Side-chain replacements in a minibinder against an Omp19 domain-containing protein

An isoleucine in a target loop stands out at this site because the starting binder meets it through both side-chain packing and a backbone hydrogen bond. The target is an alkaline proteinase inhibitor/outer membrane lipoprotein Omp19 domain-containing protein from Alphaproteobacteria.

Target sequence, possibly one domain of the protein: MTDARAKLAAMLAGALVLTACTPPSAASELQGQALPVDQVAGYWALSEAGGDARCQLSLANLIIDGVRPVLAERCTIPAIAAAKSWRATTSGFELLGGDGAVVMTFRRTGVDAFEEASGRYRLSRAPIS

Starting minibinder, 63 residues: SEENLSKDEAYKLFIKMYIDLQRYKRESGGDSEYYDRKLYFVRKFFKALTGKDVDKYVKEEEQ

The predicted pose of the binder on its target:
Amino acid sequence: MTDARAKLAAMLAGALVLTACTPPSAASELQGQALPVDQVAGYWALSEAGGDARCQLSLANLIIDGVRPVLAERCTIPAIAAAKSWRATTSGFELLGGDGAVVMTFRRTGVDAFEEASGRYRLSRAPIS
Amino acid sequence: SEENLSKDEAYKLFIKMYIDLQRYKRESGGDSEYYDRKLYFVRKFFKALTGKDVDKYVKEEEQ
Repeated sequence: MTDARAKLAAMLAGALVLTACTPPSAASELQGQALPVDQVAGYWALSEAGGDARCQLSLANLIIDGVRPVLAERCTIPAIAAAKSWRATTSGFELLGGDGAVVMTFRRTGVDAFEEASGRYRLSRAPIS
Repeated sequence: SEENLSKDEAYKLFIKMYIDLQRYKRESGGDSEYYDRKLYFVRKFFKALTGKDVDKYVKEEEQ
């Protein structure tokens, strides 16, 4: 009963690049599926609630050696600076370290907004350049 | 379908994408935030993946 919707959700690994003609993602709105990766990938500005810590995060929509890479720039948060990859979850995404352990968990709070699970950090769209 | 790439496959893909994006930008008149965002993204991830500057490989291909 539930397998068709989960298997029809094709992710657009090549949507940001010119070489992949990925299958279009099927409308997959049933419980238990991770967010569409194209809604999570991209550039994010991270700020600290009540503090001055900041990072810029780039979340790639390619799978390389089994993971989707992340880059942290101008990052004053060591745990986030150590992140190497990310994966979408049902309510947001997770940053992962080099050993695959979860470094930080974010939940979606709006169309272009995420918040770290304990409320310490927020993500909003970052301008490029 | 989420295609998994090896680092070597990704290396070659990023170089090809970068060259194509530079050509598309030139053909668009050179004033495109769209292409500049994609070029920036490719430079960042190529550097992260390989430790090298993708611009060096484009200049060598330019002949």

All structures and binding effects described here are computed predictions, and none is an experimental measurement.

The binder's N-terminal loop and first helix lie along the target loop from L62 to G66. Its second helix covers target strand residues Y43, S58, L71 and E73 and reaches I128. Each mutant is compared with the parent sequence, the best design at that point.

(1) When N4Y is put into the binder, predicted affinity falls. Binder N4 rests against target I63 and hydrogen-bonds to the backbone of D65 and G66, whereas the mutant has no reliable modelled placement. A bulky phenol probably cannot reproduce the bonds of the short amide.

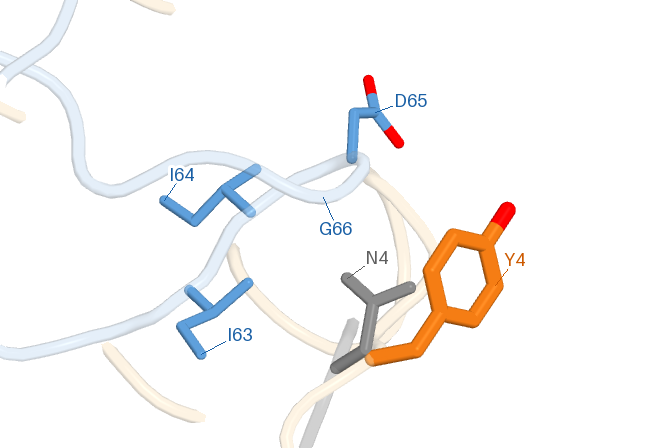
N4Y is shown with the old side chain in gray, the new one in orange, and target I63, I64, D65 and G66 in blue. Here and below, any dashes link polar atoms that lie close in one sampled model; the description keeps to bonds found in a majority of the models.

(2) Taken together, S1W and E2V are predicted to disfavor binding. In the binder's N-terminal loop, S1 has no stable partner and E2 lies against target I63. Both become hydrophobic, but the mutant's position is uncertain and neither replacement can be singled out.

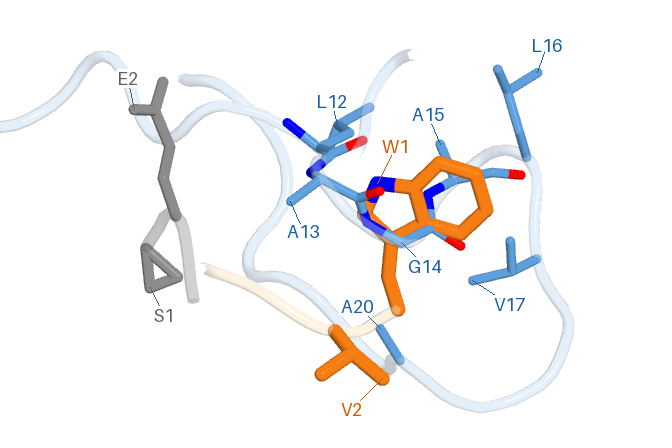
S1W and E2V are overlaid on the parent pose, near target residues L12 to V17 and A20.

(3) Against the parent sequence, the S1V and F45I mutant is predicted to bind more weakly. Binder F45, on the second helix, spans target S58, A60, P69 and L71. Isoleucine may cover this patch less well than a ring, although no dependable complex emerges and S1V could contribute.

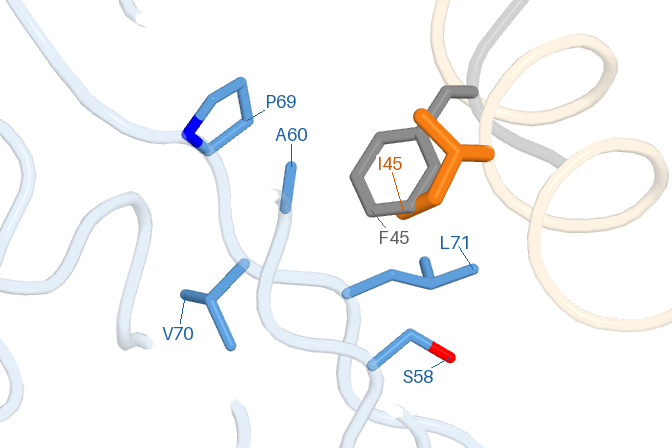
F45I is shown with target S58, A60, P69, V70 and L71.

(4) With E2D in the binder, predicted affinity holds. The shorter acid exchanges packing against target I63 for a salt bridge to target R68, while binder F41 loses contact with target Y43. These changes may offset one another, and the replacement is not kept.

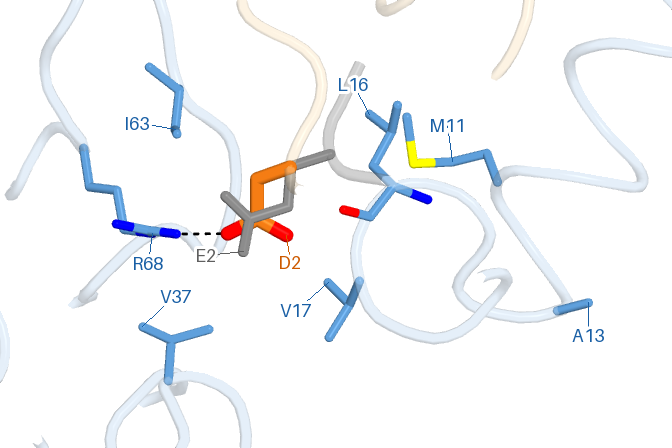
E2D is shown with nearby target residues, including I63 and R68.

(5) Taken on its own, E27N appears binding-neutral in the model. Neither the acid nor the amide at this first-helix position engages the target steadily. The binder shifts, moving its F41 from target Y43 to S58, but the parent sequence stands.

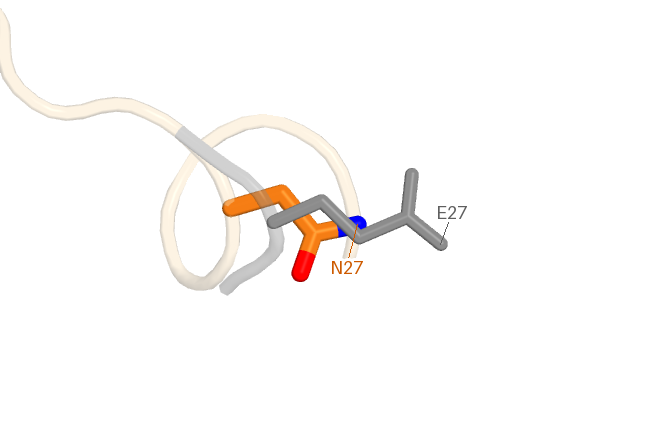
E27N is shown with no target residue close enough to draw.

(6) The E33M mutant and the parent sequence are expected to bind about equally. Both side chains only graze target I128 from the second helix, so methionine probably buries little surface. Binder F41 gains contact with target S58 without evident benefit.

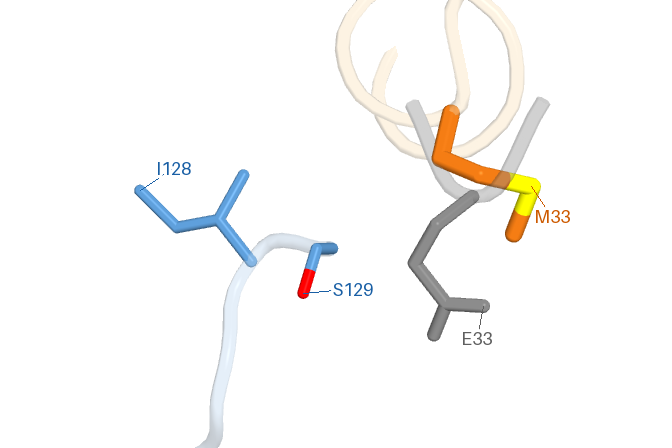
E33M is shown beside target I128 and S129.

(7) When K44S is introduced, computed affinity stays about level. Binder K44, on the second helix, lies against target E73, whereas the small serine only brushes L71 and E73. The lysine contact therefore seems dispensable in this parent sequence.

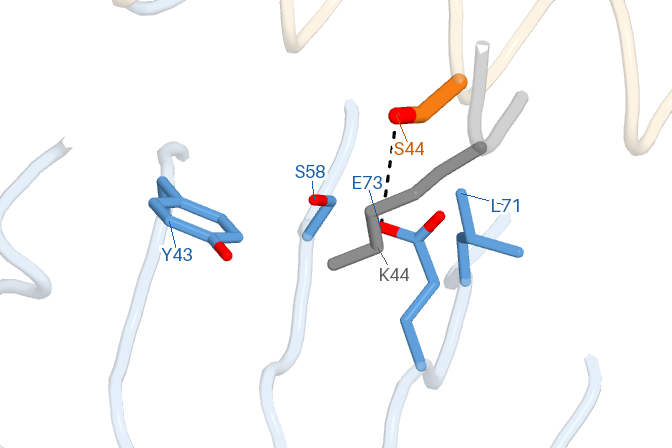
K44S is shown with target Y43, S58, L71 and E73.

(8) By itself, R37W has little predicted effect on binding. Both side chains reach target I128 from the second helix, suggesting that an indole can stand in for arginine's aliphatic stem. The binder also shifts, bringing its Y40 against target E73 and its F41 against target S58.

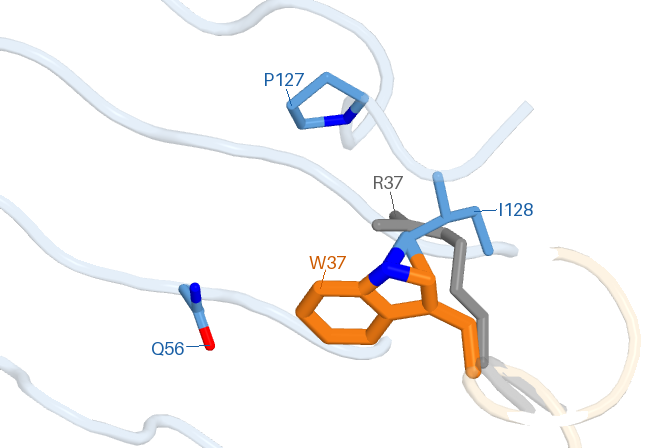
R37W is shown near target Q56, P127 and I128, with the old binder overlaid on the new pose.

(9) Relative to the parent sequence, the N4K and F14S mutant is predicted to bind far more weakly. It removes both the amide that bonds to the target backbone at D65 and G66 and the first-helix ring that covers target L62 and I64. Either loss could loosen the hold on this loop, and the mutant cannot be placed reliably.

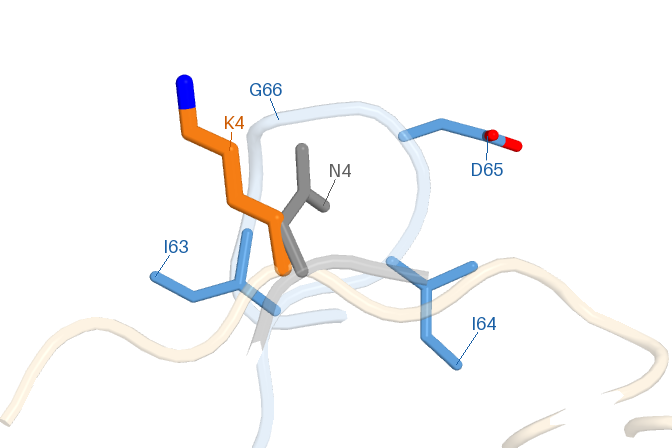
N4K is shown beside target I63, I64, D65 and G66.

(10) When F14I is put into the binder, modelled affinity holds. Isoleucine keeps target L62 but loses I64. In the shifted complex, binder F45 trades target S58 for I64, and binder F41 trades target Y43 for S58 and L59. This repacking may compensate for the smaller hydrophobic side chain.

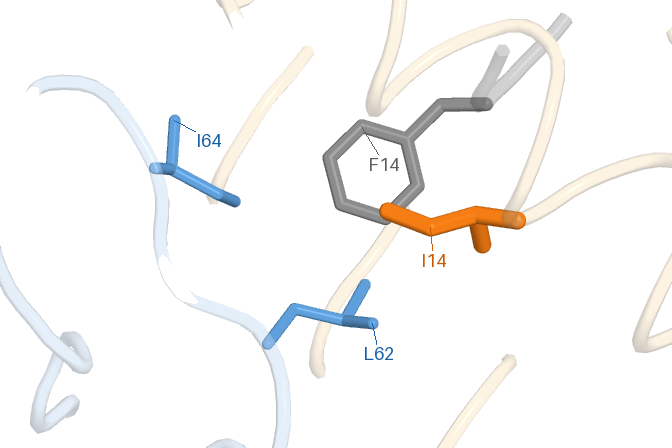
F14I is shown with target L62 and I64.

(11) In combination, S6R and R37Y are predicted to disfavor binding strongly. Binder S6 sits at the fringe of target I64 and D65, and binder R37 meets target I128. Since position 37 tolerates tryptophan, suspicion leans toward the long arginine in the loop, but neither replacement is isolated and the new contacts are unresolved.

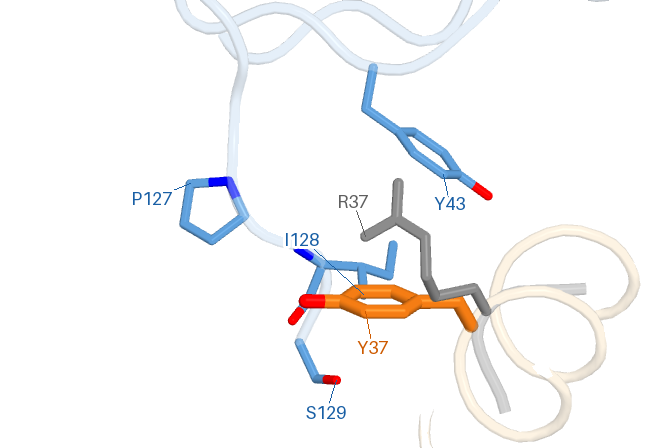
R37Y is overlaid on the parent pose, near target Y43, P127, I128 and S129.

(12) Compared with the parent sequence, the L5V and S6L mutant is expected to bind much more weakly. The backbone of binder L5 hydrogen-bonds to that of target I63 and D65. A β-branched valine or a bulkier neighbor at position 6 might distort this pairing, though there is no trustworthy mutant structure to show it.

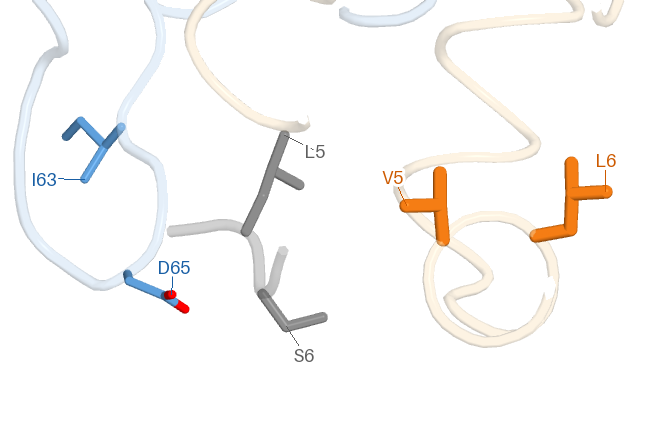
L5V and S6L are overlaid on the parent pose, beside target I63 and D65.

(13) When M17Q and Y40F enter the binder, predicted affinity rises. First-helix position 17 exchanges a marginal contact with target L18 for one with L62. On the second helix, position 40 loses its hydroxyl and its hydrogen bond to target E73, keeps target I128 and gains Y43. Binder F41 moves from target Y43 to G42, S58 and L59. A nonpolar ring may fit better between target Y43 and I128, but the two replacements cannot be credited separately. Both are carried into the new parent sequence.

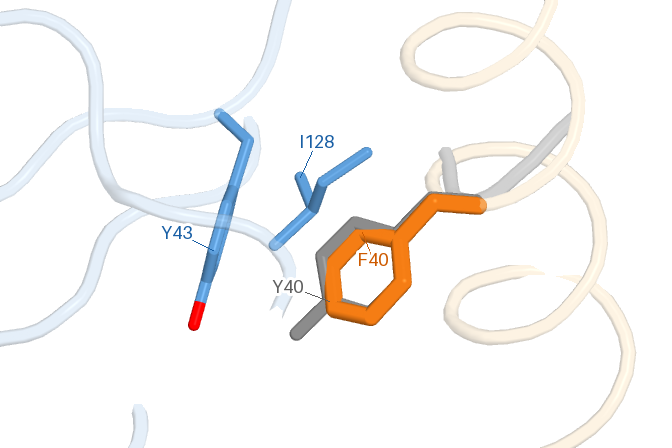
Y40F is shown with target Y43 and I128, with the old binder overlaid on the new pose.

(14) Taken on its own, E2M appears to disfavor binding in the model. In the new parent sequence, binder E2 forms a salt bridge with target R68. Methionine instead lies against target L62, and the backbone of binder S1 loses its hydrogen bond to target R68. The hydrophobic contact apparently does not repay these polar losses.

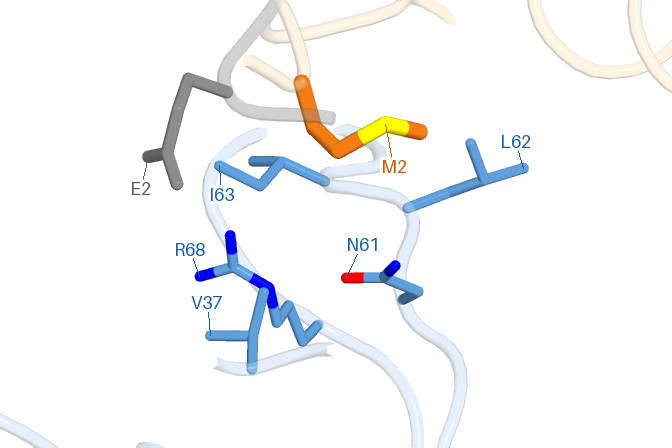
E2M is shown with target V37, N61, L62, I63 and R68.

(15) Against the parent sequence, the S1N and R37Q mutant is predicted to bind less tightly. Binder R37 now hydrogen-bonds to the target backbone at Y43 and A126 as well as meeting I128, whereas glutamine only skims I128. Binder position 1 also loses its bond to target R68. Either loss may account for the decline, which occurs even though binder F41 regains target Y43.

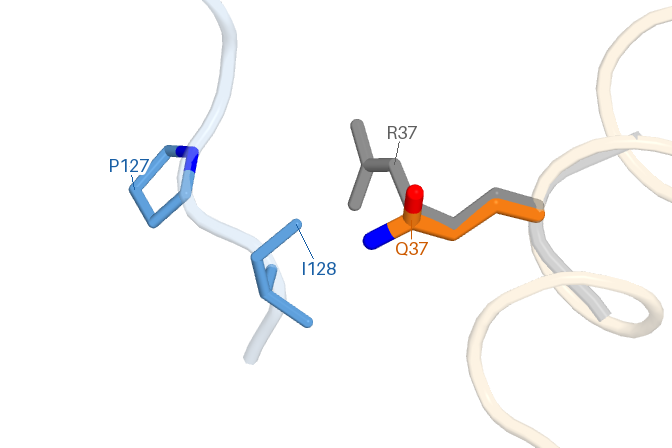
R37Q is shown near target P127 and I128, with the old binder overlaid on the new pose.

(16) With N4L in the binder, predicted affinity falls sharply. Leucine is close to asparagine in size, but its side chain cannot hydrogen-bond to the target backbone at D65 and G66, and the model settles on no clear complex. Together with N4Y, this points to the amide's bonds as an anchor.

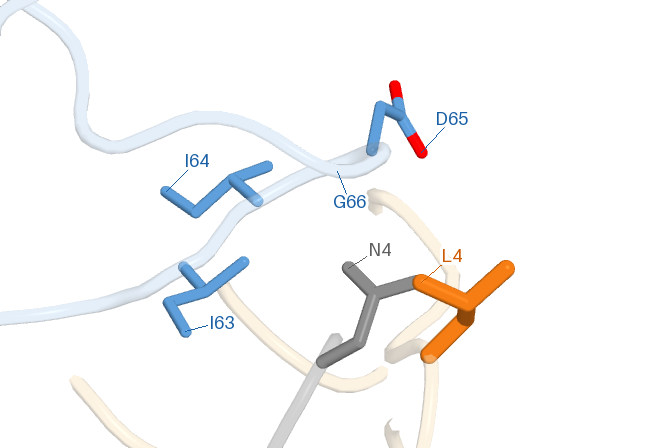
N4L is overlaid on the parent pose, beside target I63, I64, D65 and G66.

(17) Alone, F45Y is predicted to disfavor binding. Binder F45 contacts target S58, A60, P69, V70 and L71, and tyrosine loses S58 and V70 from that set. The added hydroxyl probably keeps the ring from seating as well on this largely nonpolar patch.

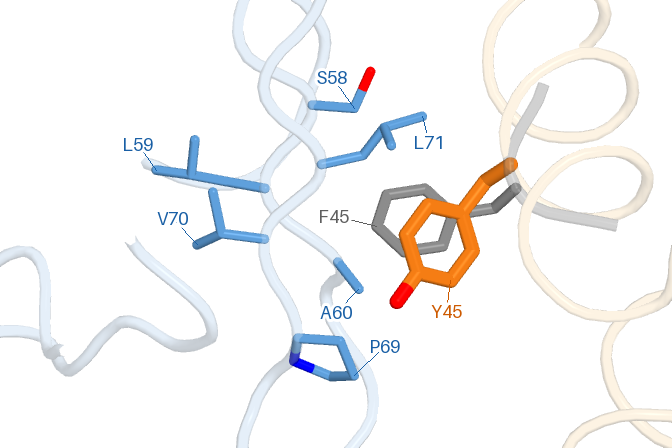
F45Y is shown with target S58, L59, A60, P69, V70 and L71.

(18) Relative to the parent sequence, the E2D and F45R mutant is computed to bind far more weakly. It shortens the acid paired with target R68 and places a charge where the ring meets target A60, P69 and L71. Its bound position is uncertain, but F45R is the likelier cause because E2D alone is neutral in the earlier parent sequence.

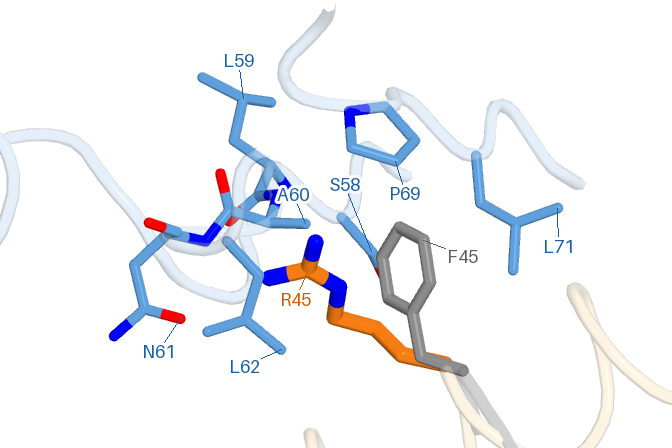
F45R is overlaid on the parent pose, near target S58 to L62, P69 and L71.

(19) When F41L is put into the binder, predicted affinity rises greatly. The smaller second-helix side chain keeps target G42 and S58 but releases L59 and A60. Binder F45 takes up target L59 and loses V70, binder F14 gains target I64, and binder K7 forms a salt bridge with target D65. Leucine may let both helices settle more favorably than the rigid ring allows. The replacement is kept.

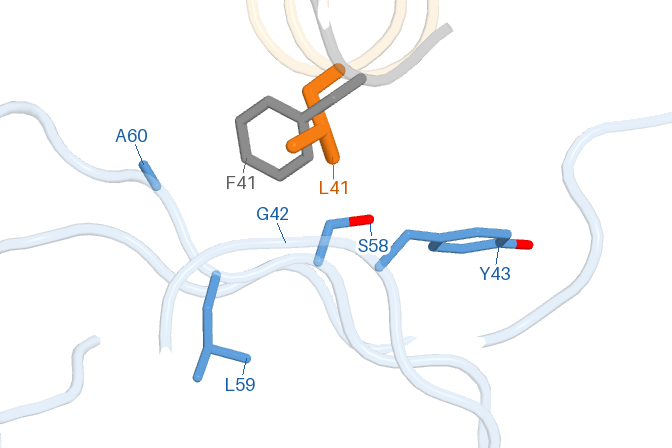
F41L is shown with target G42, Y43, S58, L59 and A60.

The best design overall carries M17Q, Y40F and F41L. It has a confidently modelled interface and is predicted to bind far better than the starting minibinder.

Final sequence: SEENLSKDEAYKLFIKQYIDLQRYKRESGGDSEYYDRKLFLVRKFFKALTGKDVDKYVKEEEQ

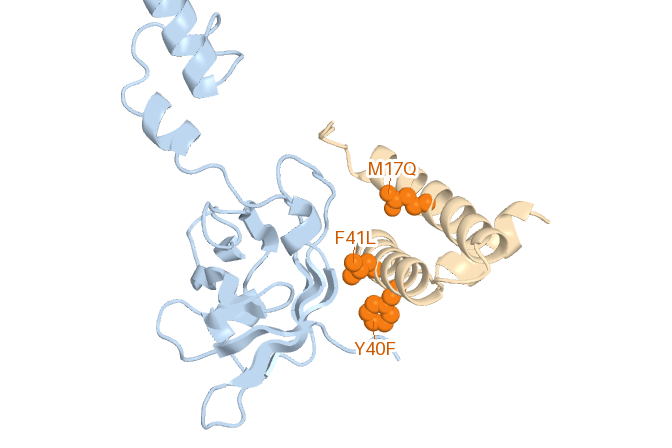
The final complex is shown with the target in pale blue, the binder in pale orange, and the M17Q, Y40F and F41L side chains as orange spheres.

Along the target loop, the predictions favor asparagine at binder position 4, bonded to the backbone of target D65 and G66, and backbone pairing through binder L5. Binder A10, L13 and F14 supply hydrophobic cover for target L62 and I64, with isoleucine tolerated at position 14, and binder K7 pairs with target D65. An acid is preferred to methionine at binder position 2, although its bridge to target R68 is not among the final contacts.

On the binder's second helix, the predictions favor phenylalanine at 45 for the patch around target A60, P69 and L71, and leucine at 41 against target G42 and S58. Phenylalanine at 40, against target Y43 and I128, is supported only in combination with binder Q17. Position 37 appears to suit a side chain that reaches target I128, as arginine and tryptophan do. Replacing binder N4 or adding polarity at position 45 is best avoided, and, on less direct evidence, so are bulk at position 6 and a small polar residue at position 14.